# Changing a minibinder against the PhnA protein

The target is the PhnA protein from Zooshikella, possibly a single domain of it.

Target sequence: MAKGFQRDVLRKQQLENFTRELVRRYSAQCELCGARKTKLTVFEVPPVSTEINIEHCILLCETCLQQISHPKLRNIDHWRCLATAVWSEHLAAQVMAVMLTRYFAKEYDWAANLEDTLYLSPEADQWLSEIESFV

Starting binder: QDLLRLFGKLLAEYGSKEGRKAFKEFKKKYGNSPKHRKELEEIIEEAFKSGKDPKEAVEEAQKEMIEKFLNQ

The predicted pose of the binder on its target:
């Protein structure tokens, strides 16, 4: 219990150290919904490994972060932003957007139609294939 | 590869539901075939060659894709 808490604090501090670089790389915005001038938190796109990797991290606003973490709070109107996010040039952001799109495609025609149009790189395909049902 | 990604984006913007589903079925059946991918790329290039607006070009390309690779 105490050791796991200390490791969690250290991991969060290490991820916070990525914030400046991610802000520089990706225009200081939420990488899913595009929100600007708001608090952005480093989020690890699944699968989460024991060692952190900035290439698996994206910046998220509070709204996106809370909705990813709490499925019952997910507002489908918010996630219309996936129509843009699935085309992200940032691989980790694209993977997360596609994962969410697949989740919503089970119920929503617009997400299923969007999913039908995707032609993914081998790297994105491999990443998605390594993910168990996260969402 | 890059052309097929771009075509998917154009289908998302301008394609019909049938065209989008046909693209999904093409990827499922022929995604591992360089020959069939090249043939689809040629269809896309030909549709955009004439200077048509993007919506008309997408409609032509998706129709040709369906006829060539997927039974009616």

Every structure and binding outcome here is a computed prediction, not a measurement.

## The surface around target Y119

Round 1. Does L4A+L11D+K24E disrupt the binder's predicted association with the target?

Prediction: Yes, severely, and no reliable pose remains. In the starting binder, L4 on helix 1 packs against target Y119, L11 grazes target T117, and K24 on helix 2 forms a salt bridge with target D116. Alanine offers less packing surface, aspartate brings charge to a hydrophobic position, and glutamate would repel D116. Any of these could contribute.

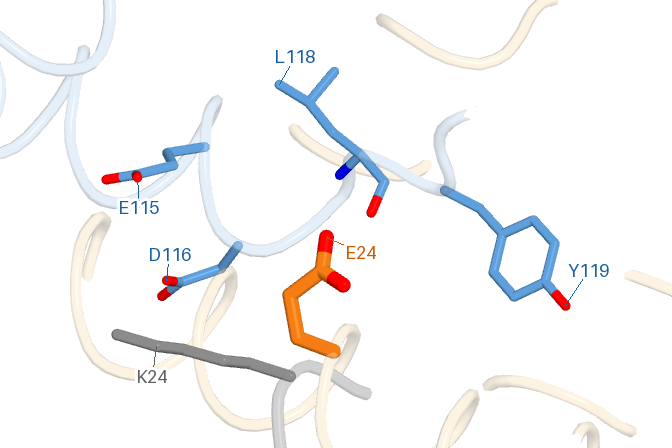
K24E near target E115, D116, L118 and Y119, overlaid on the earlier pose, with the old side chain gray, the new one orange and target residues blue. Dashes in these pictures mark polar contacts in a single prediction; some don't hold up in repeat predictions, and the text doesn't count them.

Round 2. True or false: the Q1V+F23L+R37K variant and the starting design are predicted to bind about equally?

Prediction: False; the variant binds far worse and cannot be placed with confidence. The binder's N-terminal Q1 lies against target Y119, which R37 on helix 3 only brushes. F23 on helix 2 packs against both T117 and Y119, and leucine may be too small to bridge them, though it is not tested alone.

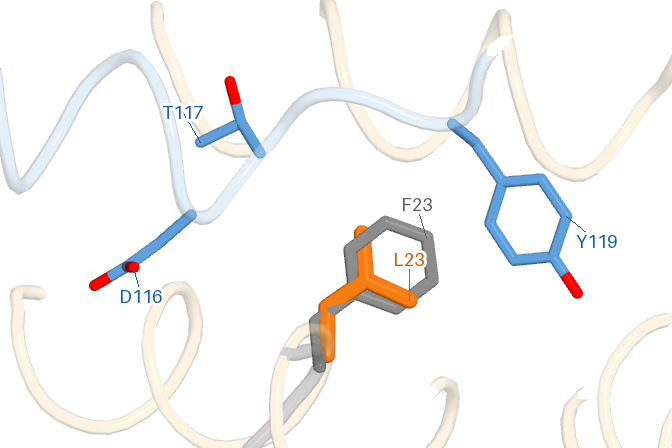
F23L beside target D116, T117 and Y119.

Round 3. What is the expected effect of Q1S+L11Y+F23L on binding?

Prediction: Negative, and strongly so, again without a dependable pose. F23L is common to this round and the previous one, which adds to the suspicion that the ring matters. However, a bulky tyrosine at binder position 11 could also crowd target T117.

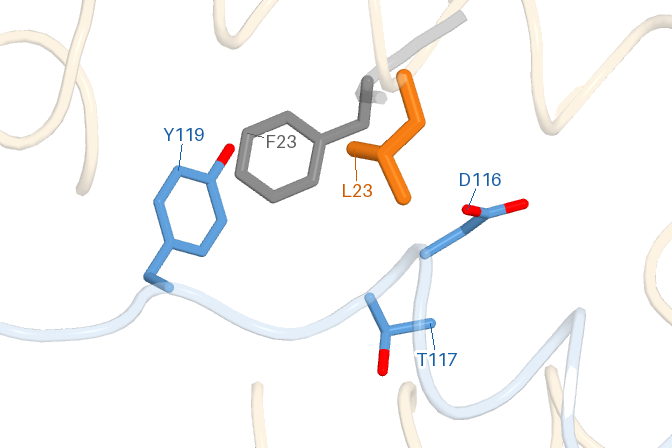
F23L with target D116, T117 and Y119.

Round 4. Does R37I bring about stronger predicted binding than the starting design?

Prediction: Yes, stronger binding results. Isoleucine on helix 3 makes only glancing contact with target Y119, as arginine did, so the contacts do not explain the gain. A compact, uncharged side chain may simply suit this edge. R37I is carried forward into the best design so far.

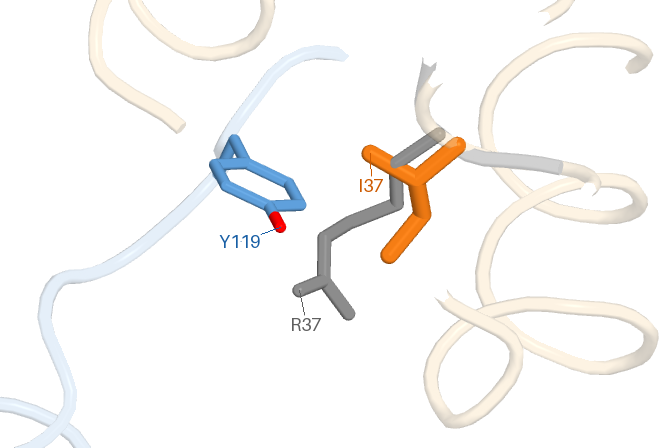
R37I near target Y119.

## Binder helices 1 and 2 and the scaffold behind them

Round 5. Can I order L4H+K9R+K27W and expect to keep binding?

Prediction: No, binding likely drops a long way. Binder H4 loses leucine's contact with target Y119, and position 9 on helix 1 moves from target W87 to A83. On helix 2, W27 still touches Y119 but lacks lysine's hydrogen bonds to the target backbone at D116 and L118.

The pose shifts too. Binder A12 trades T117 for L114, F23 leaves Y119, and K24 stops packing on D116. A new hydrogen bond from binder R20 to target N113 apparently does not compensate.

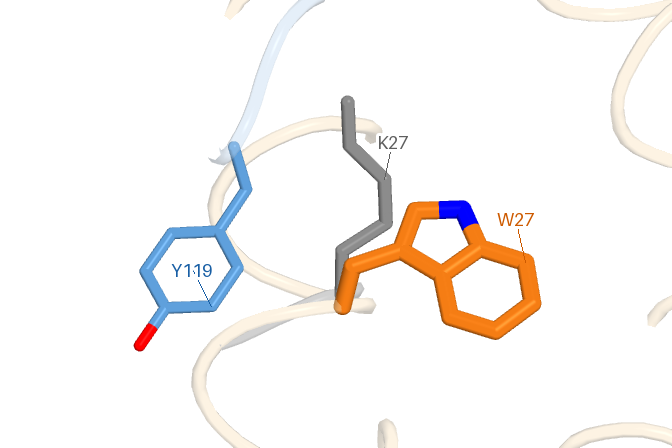
K27W beside target Y119, with the old binder overlaid on the new pose.

Round 6. Does K27R+E39Q+E45R disrupt the modelled association?

Prediction: Yes, association is weakened. Binder R27 keeps the backbone hydrogen bonds to target D116 and L118 and the packing on Y119. Positions 39 and 45 on helix 3 have no lasting target contact before or after. The contacts leave the loss unexplained, and it cannot be pinned on K27R.

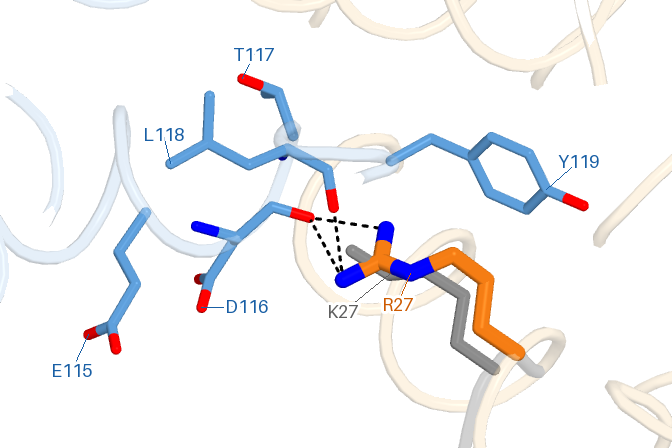
K27R beside target residues E115 through Y119.

Round 7. True or false: the L4Y variant and the best design so far are predicted to bind about equally?

Prediction: False; the variant binds far worse, with no trustworthy pose. This single change isolates binder position 4, where leucine packs against target Y119. Tyrosine is longer, flatter and polar at its tip, so the result suggests that this spot needs leucine's particular shape more than extra bulk.

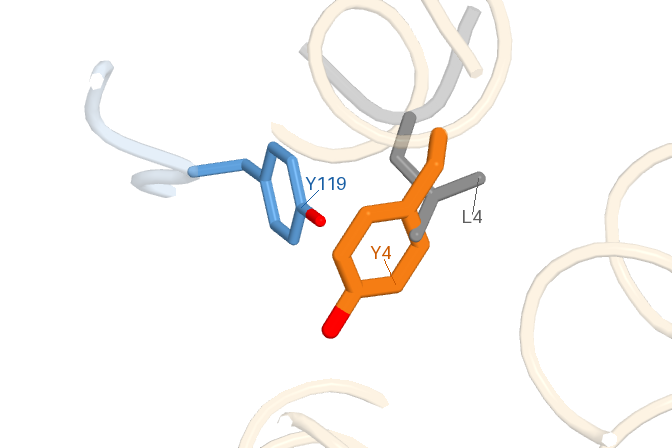
L4Y near target Y119, overlaid on the earlier pose.

Round 8. How is K9L+I37P expected to affect binding?

Prediction: Negative, by a wide margin, and the binder has no convincing placement. Binder K9 packs against target W87, where a long, positively charged chain can suit the aromatic ring better than a branched leucine. Proline at 37 may also distort helix 3, since it lacks the backbone NH that helices use for hydrogen bonding.

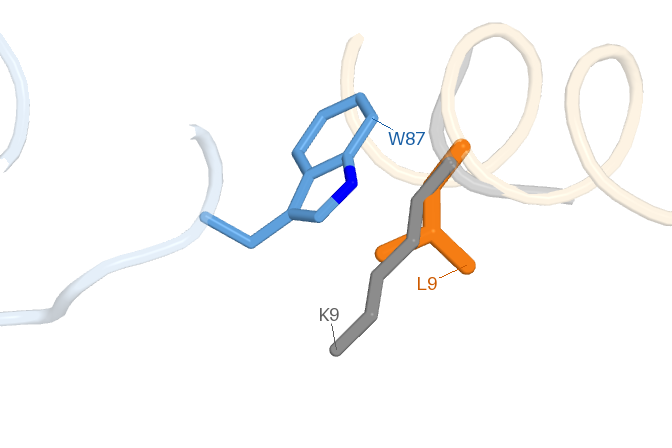
K9L near target W87, overlaid on the earlier pose.

Round 9. Does K38R+A61I bring about stronger predicted binding than the best design so far?

Prediction: Yes, binding strengthens. Neither binder position 38 on helix 3 nor 61 on helix 4 holds a contact with the target, before or after. Elsewhere, binder L11 now packs against target T117. The pair may adjust how the helices sit together, although neither change can be credited separately. Both are kept.

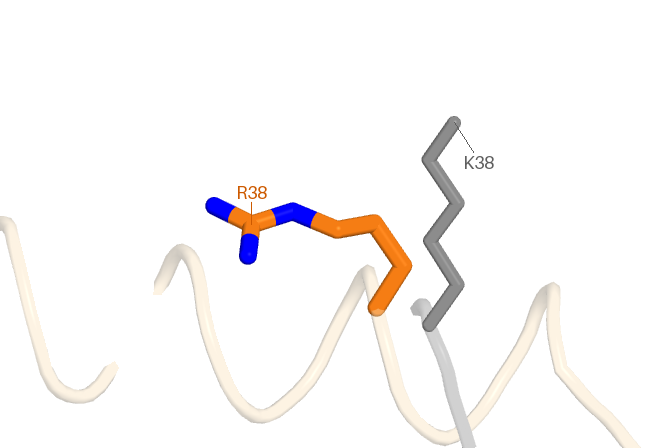
K38R, with no target residue near enough to draw.

## The target stretch from D116 to Y119

Round 10. Can I order K17N+K27E and expect binding to hold?

Prediction: No, binding likely falls sharply, and no reliable pose is found. Binder K17 on helix 2 has no stable target contact at this stage, whereas K27 hydrogen bonds to the backbone of target D116 and L118. Glutamate cannot donate those bonds and brings negative charge near D116, making K27E the likelier cause.

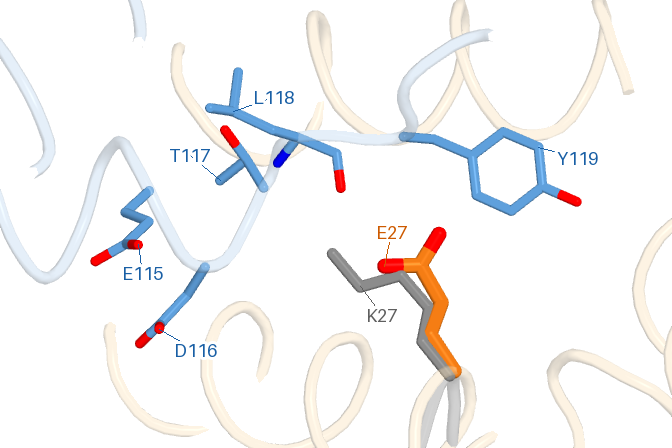
K27E near target residues E115 through Y119, overlaid on the earlier pose.

Round 11. Does G8F+K9L+K24Y disrupt the predicted association?

Prediction: Yes, badly, leaving the binder's position uncertain. Binder G8 on helix 1 just touches target W87 and T117, so a phenylalanine there may have no room. The variant also gives up the lysine against W87 and the charge that pairs with target D116. Their separate costs are unknown.

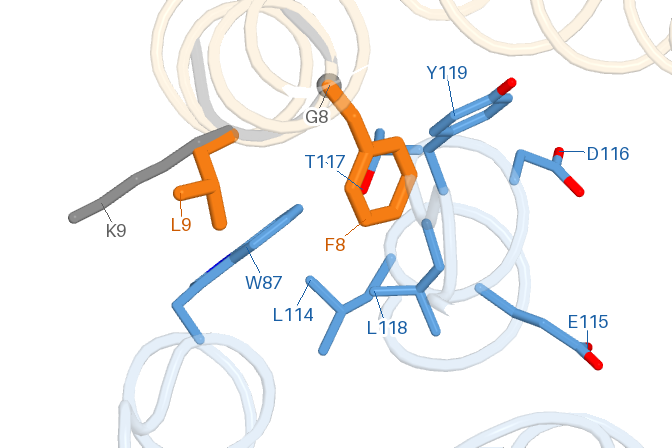
G8F+K9L near target W87 and L114 through Y119, overlaid on the earlier pose.

Round 12. True or false: the Q1S+S16T+K24R variant and the best design so far are predicted to bind about equally?

Prediction: False; the variant binds better. Binder S1 packs against target Y119, which Q1 by now only skims, while loop position 16 stays clear of the target. R24 preserves the packing and salt bridge with target D116, and its broad charged group is a plausible match for aspartate. All three changes are carried forward and share the credit. Q1S also appears in round 3, which suggests that its partners cause that loss.

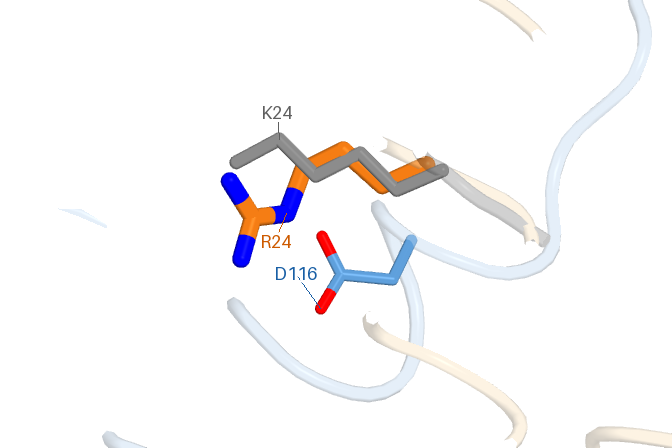
K24R beside target D116.

Round 13. What is the expected effect of L11F+K17R+R24K on binding?

Prediction: Negative, heavily so, with no credible pose. Binder L11 packs against target T117, K17 lightly touches target D109 and N113, and R24 pairs with D116. Lysine at 24 forms that salt bridge in earlier designs, so its return seems unlikely to explain so large a drop. Crowding by F11 is more plausible, but unproven.

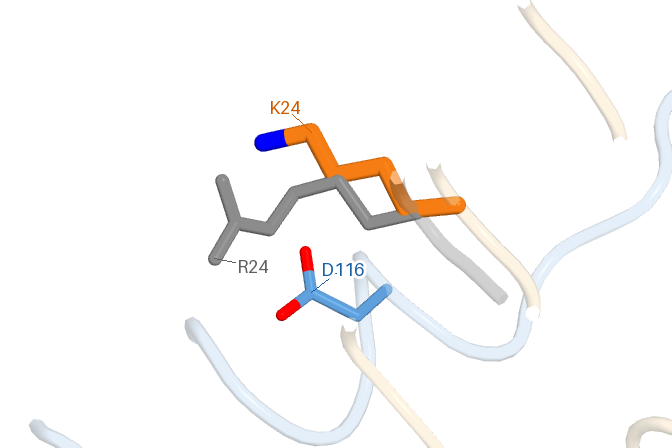
R24K beside target D116.

## Target W87, N113 and their surroundings

Round 14. Does R5F+R20A+K21R bring about stronger predicted binding than the best design so far?

Prediction: Yes, stronger binding results. Binder F5 on helix 1 packs against target W87, as R5 does just before the change, and an aromatic ring may be the better partner for tryptophan. On helix 2, A20 turns arginine's packing on target N113 and T117 into light contact, while position 21 still only brushes D116. The gain belongs to the trio, which is kept, and suggests that a long side chain at 20 is dispensable.

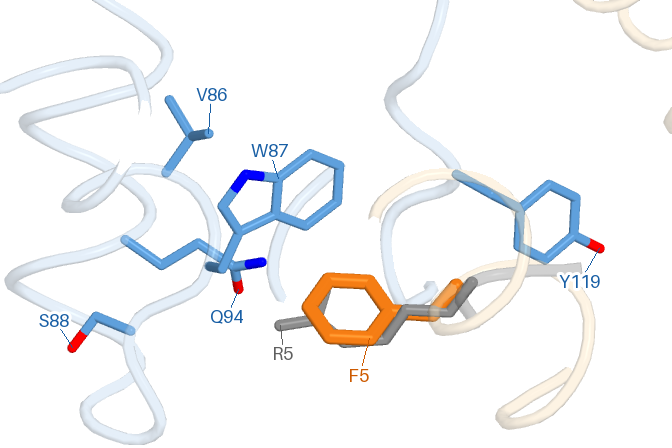
R5F among target V86, W87, S88, Q94 and Y119.

Round 15. Can I order K17D and expect to keep binding?

Prediction: Yes, binding should hold steady. Binder K17 now packs against target N113, and aspartate keeps that contact while adding a hydrogen bond. Neither the extra bond nor the reversed charge makes a clear difference, perhaps because water competes for polar groups here. The best design so far retains K17.

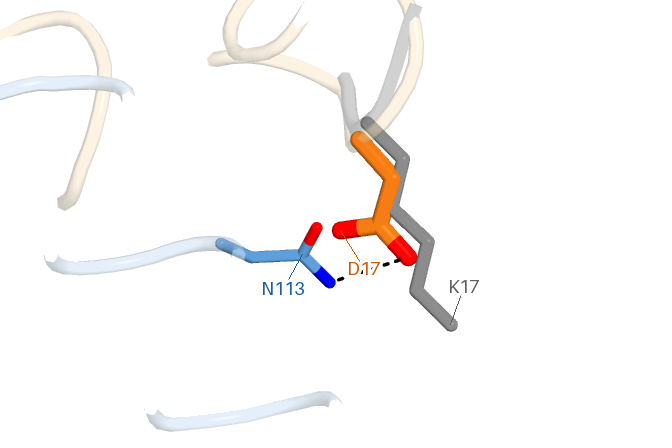
K17D beside target N113.

Round 16. Does S1F+L11Q+A20Y disrupt the modelled association?

Prediction: Yes, drastically, and no pose can be trusted. Two small binder residues become large rings, S1 against target Y119 and A20 near target N113, D116 and T117. Meanwhile a polar glutamine replaces the leucine on T117. Crowding and lost hydrophobic packing are both possible causes.

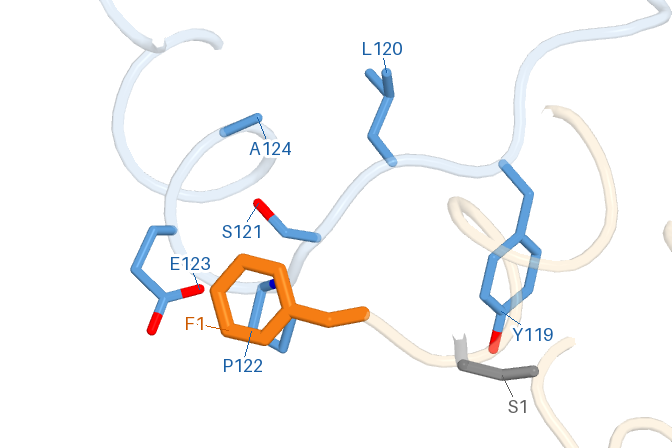
S1F near target residues Y119 through A124, overlaid on the earlier pose.

Round 17. True or false: the F5L+R21K+F23N variant and the best design so far are predicted to bind about equally?

Prediction: False; the variant binds worse. Binder L5 still packs against target W87, and K21 still grazes D116. N23 keeps contact with target Y119 and hydrogen bonds to it and to the D116 backbone, but loses phenylalanine's packing on T117. Binder K17 gains a salt bridge with target D109, while S1 stops packing on Y119. The new polar contacts apparently do not make up for what is lost, including two aromatic rings.

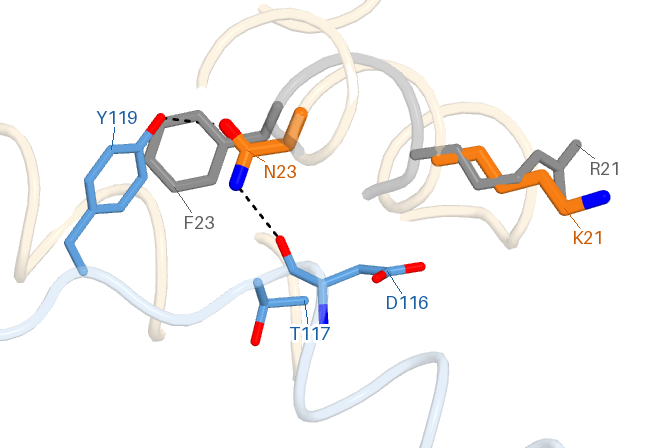
F23N+R21K near target D116, T117 and Y119.

Round 18. How is L4V+K9L+L11P expected to affect binding?

Prediction: Negative, by a large margin, without a dependable pose. All three changes alter contacts made by binder helix 1. Valine has less reach toward target Y119, leucine replaces the lysine on W87, and proline both removes the leucine on T117 and may bend the helix.

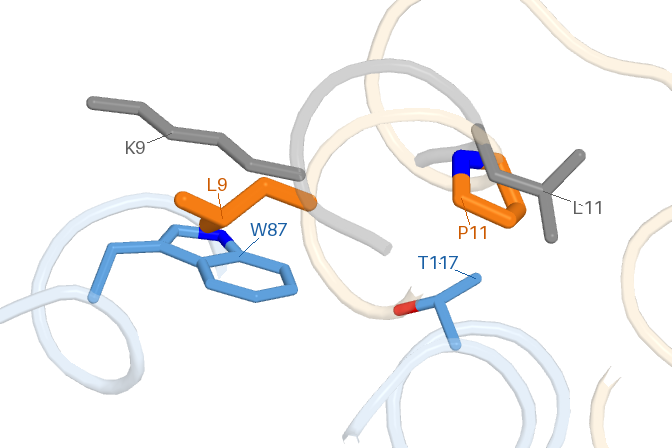
K9L+L11P near target W87 and T117, overlaid on the earlier pose.

Round 19. Does K9R+K27S bring about stronger predicted binding than the best design so far?

Prediction: No, binding weakens greatly, and the binder cannot be placed reliably. Serine is probably too short to replace binder K27's bonds to the target backbone at D116 and L118 or its packing on Y119. Arginine at 9 keeps the charge near target W87, but as in round 5 it accompanies a change at 27, so its own effect is unknown.

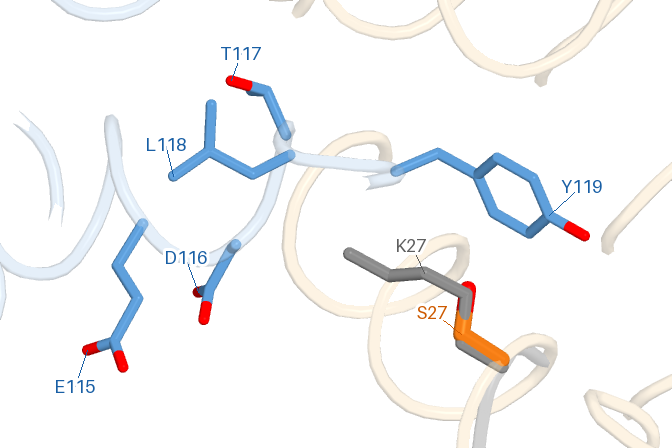
K27S near target residues E115 through Y119, overlaid on the earlier pose.

## What the target wants from a binder

The best design overall comes from round 14 and carries Q1S+R5F+S16T+R20A+K21R+K24R+R37I+K38R+A61I. It is predicted to bind far better than the starting design, with a confidently modelled interface.

Final binder: SDLLFLFGKLLAEYGTKEGARAFREFKKKYGNSPKHIRELEEIIEEAFKSGKDPKEAVEEIQKEMIEKFLNQ

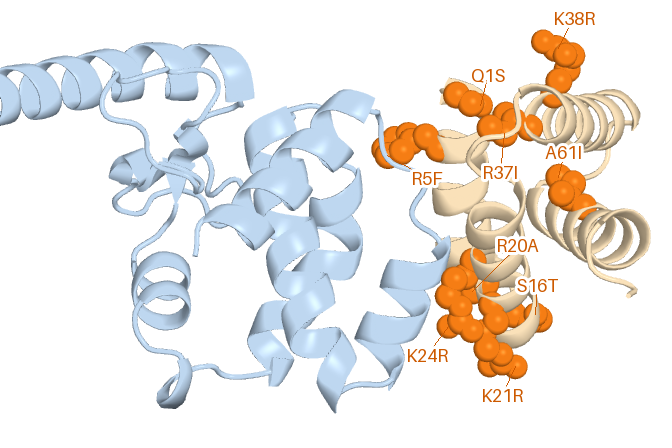
The final complex, with the target pale blue, the binder pale orange and side chains that differ from the start as orange spheres.

The predictions favor close packing around target T117 and Y119. Binder L4 and S1 lie against Y119, L11 and A12 meet T117, and F23 spans both. Target W87 is best served by phenylalanine at binder position 5 with lysine at 9. The case for keeping L4 includes a single change, while the others rest on combinations.

The predictions also favor two positive side chains on helix 2: arginine at 24, or lysine in earlier designs, to pair with target D116, and lysine at 27 to hydrogen bond to the backbone of D116 and L118. Binder position 17, against target N113, accepts either lysine or aspartate. Farther out, isoleucine at 37 and the pair K38R+A61I improve predicted binding with little or no target contact of their own.

Features to avoid, judging by the variants with weaker predicted binding, are large rings at binder positions 4, 8 and 11, acidic residues at 24 or 27, smaller replacements for F23, and prolines within helices. Extra hydrogen bonds are not enough to improve predicted binding here, especially when packing is given up for them.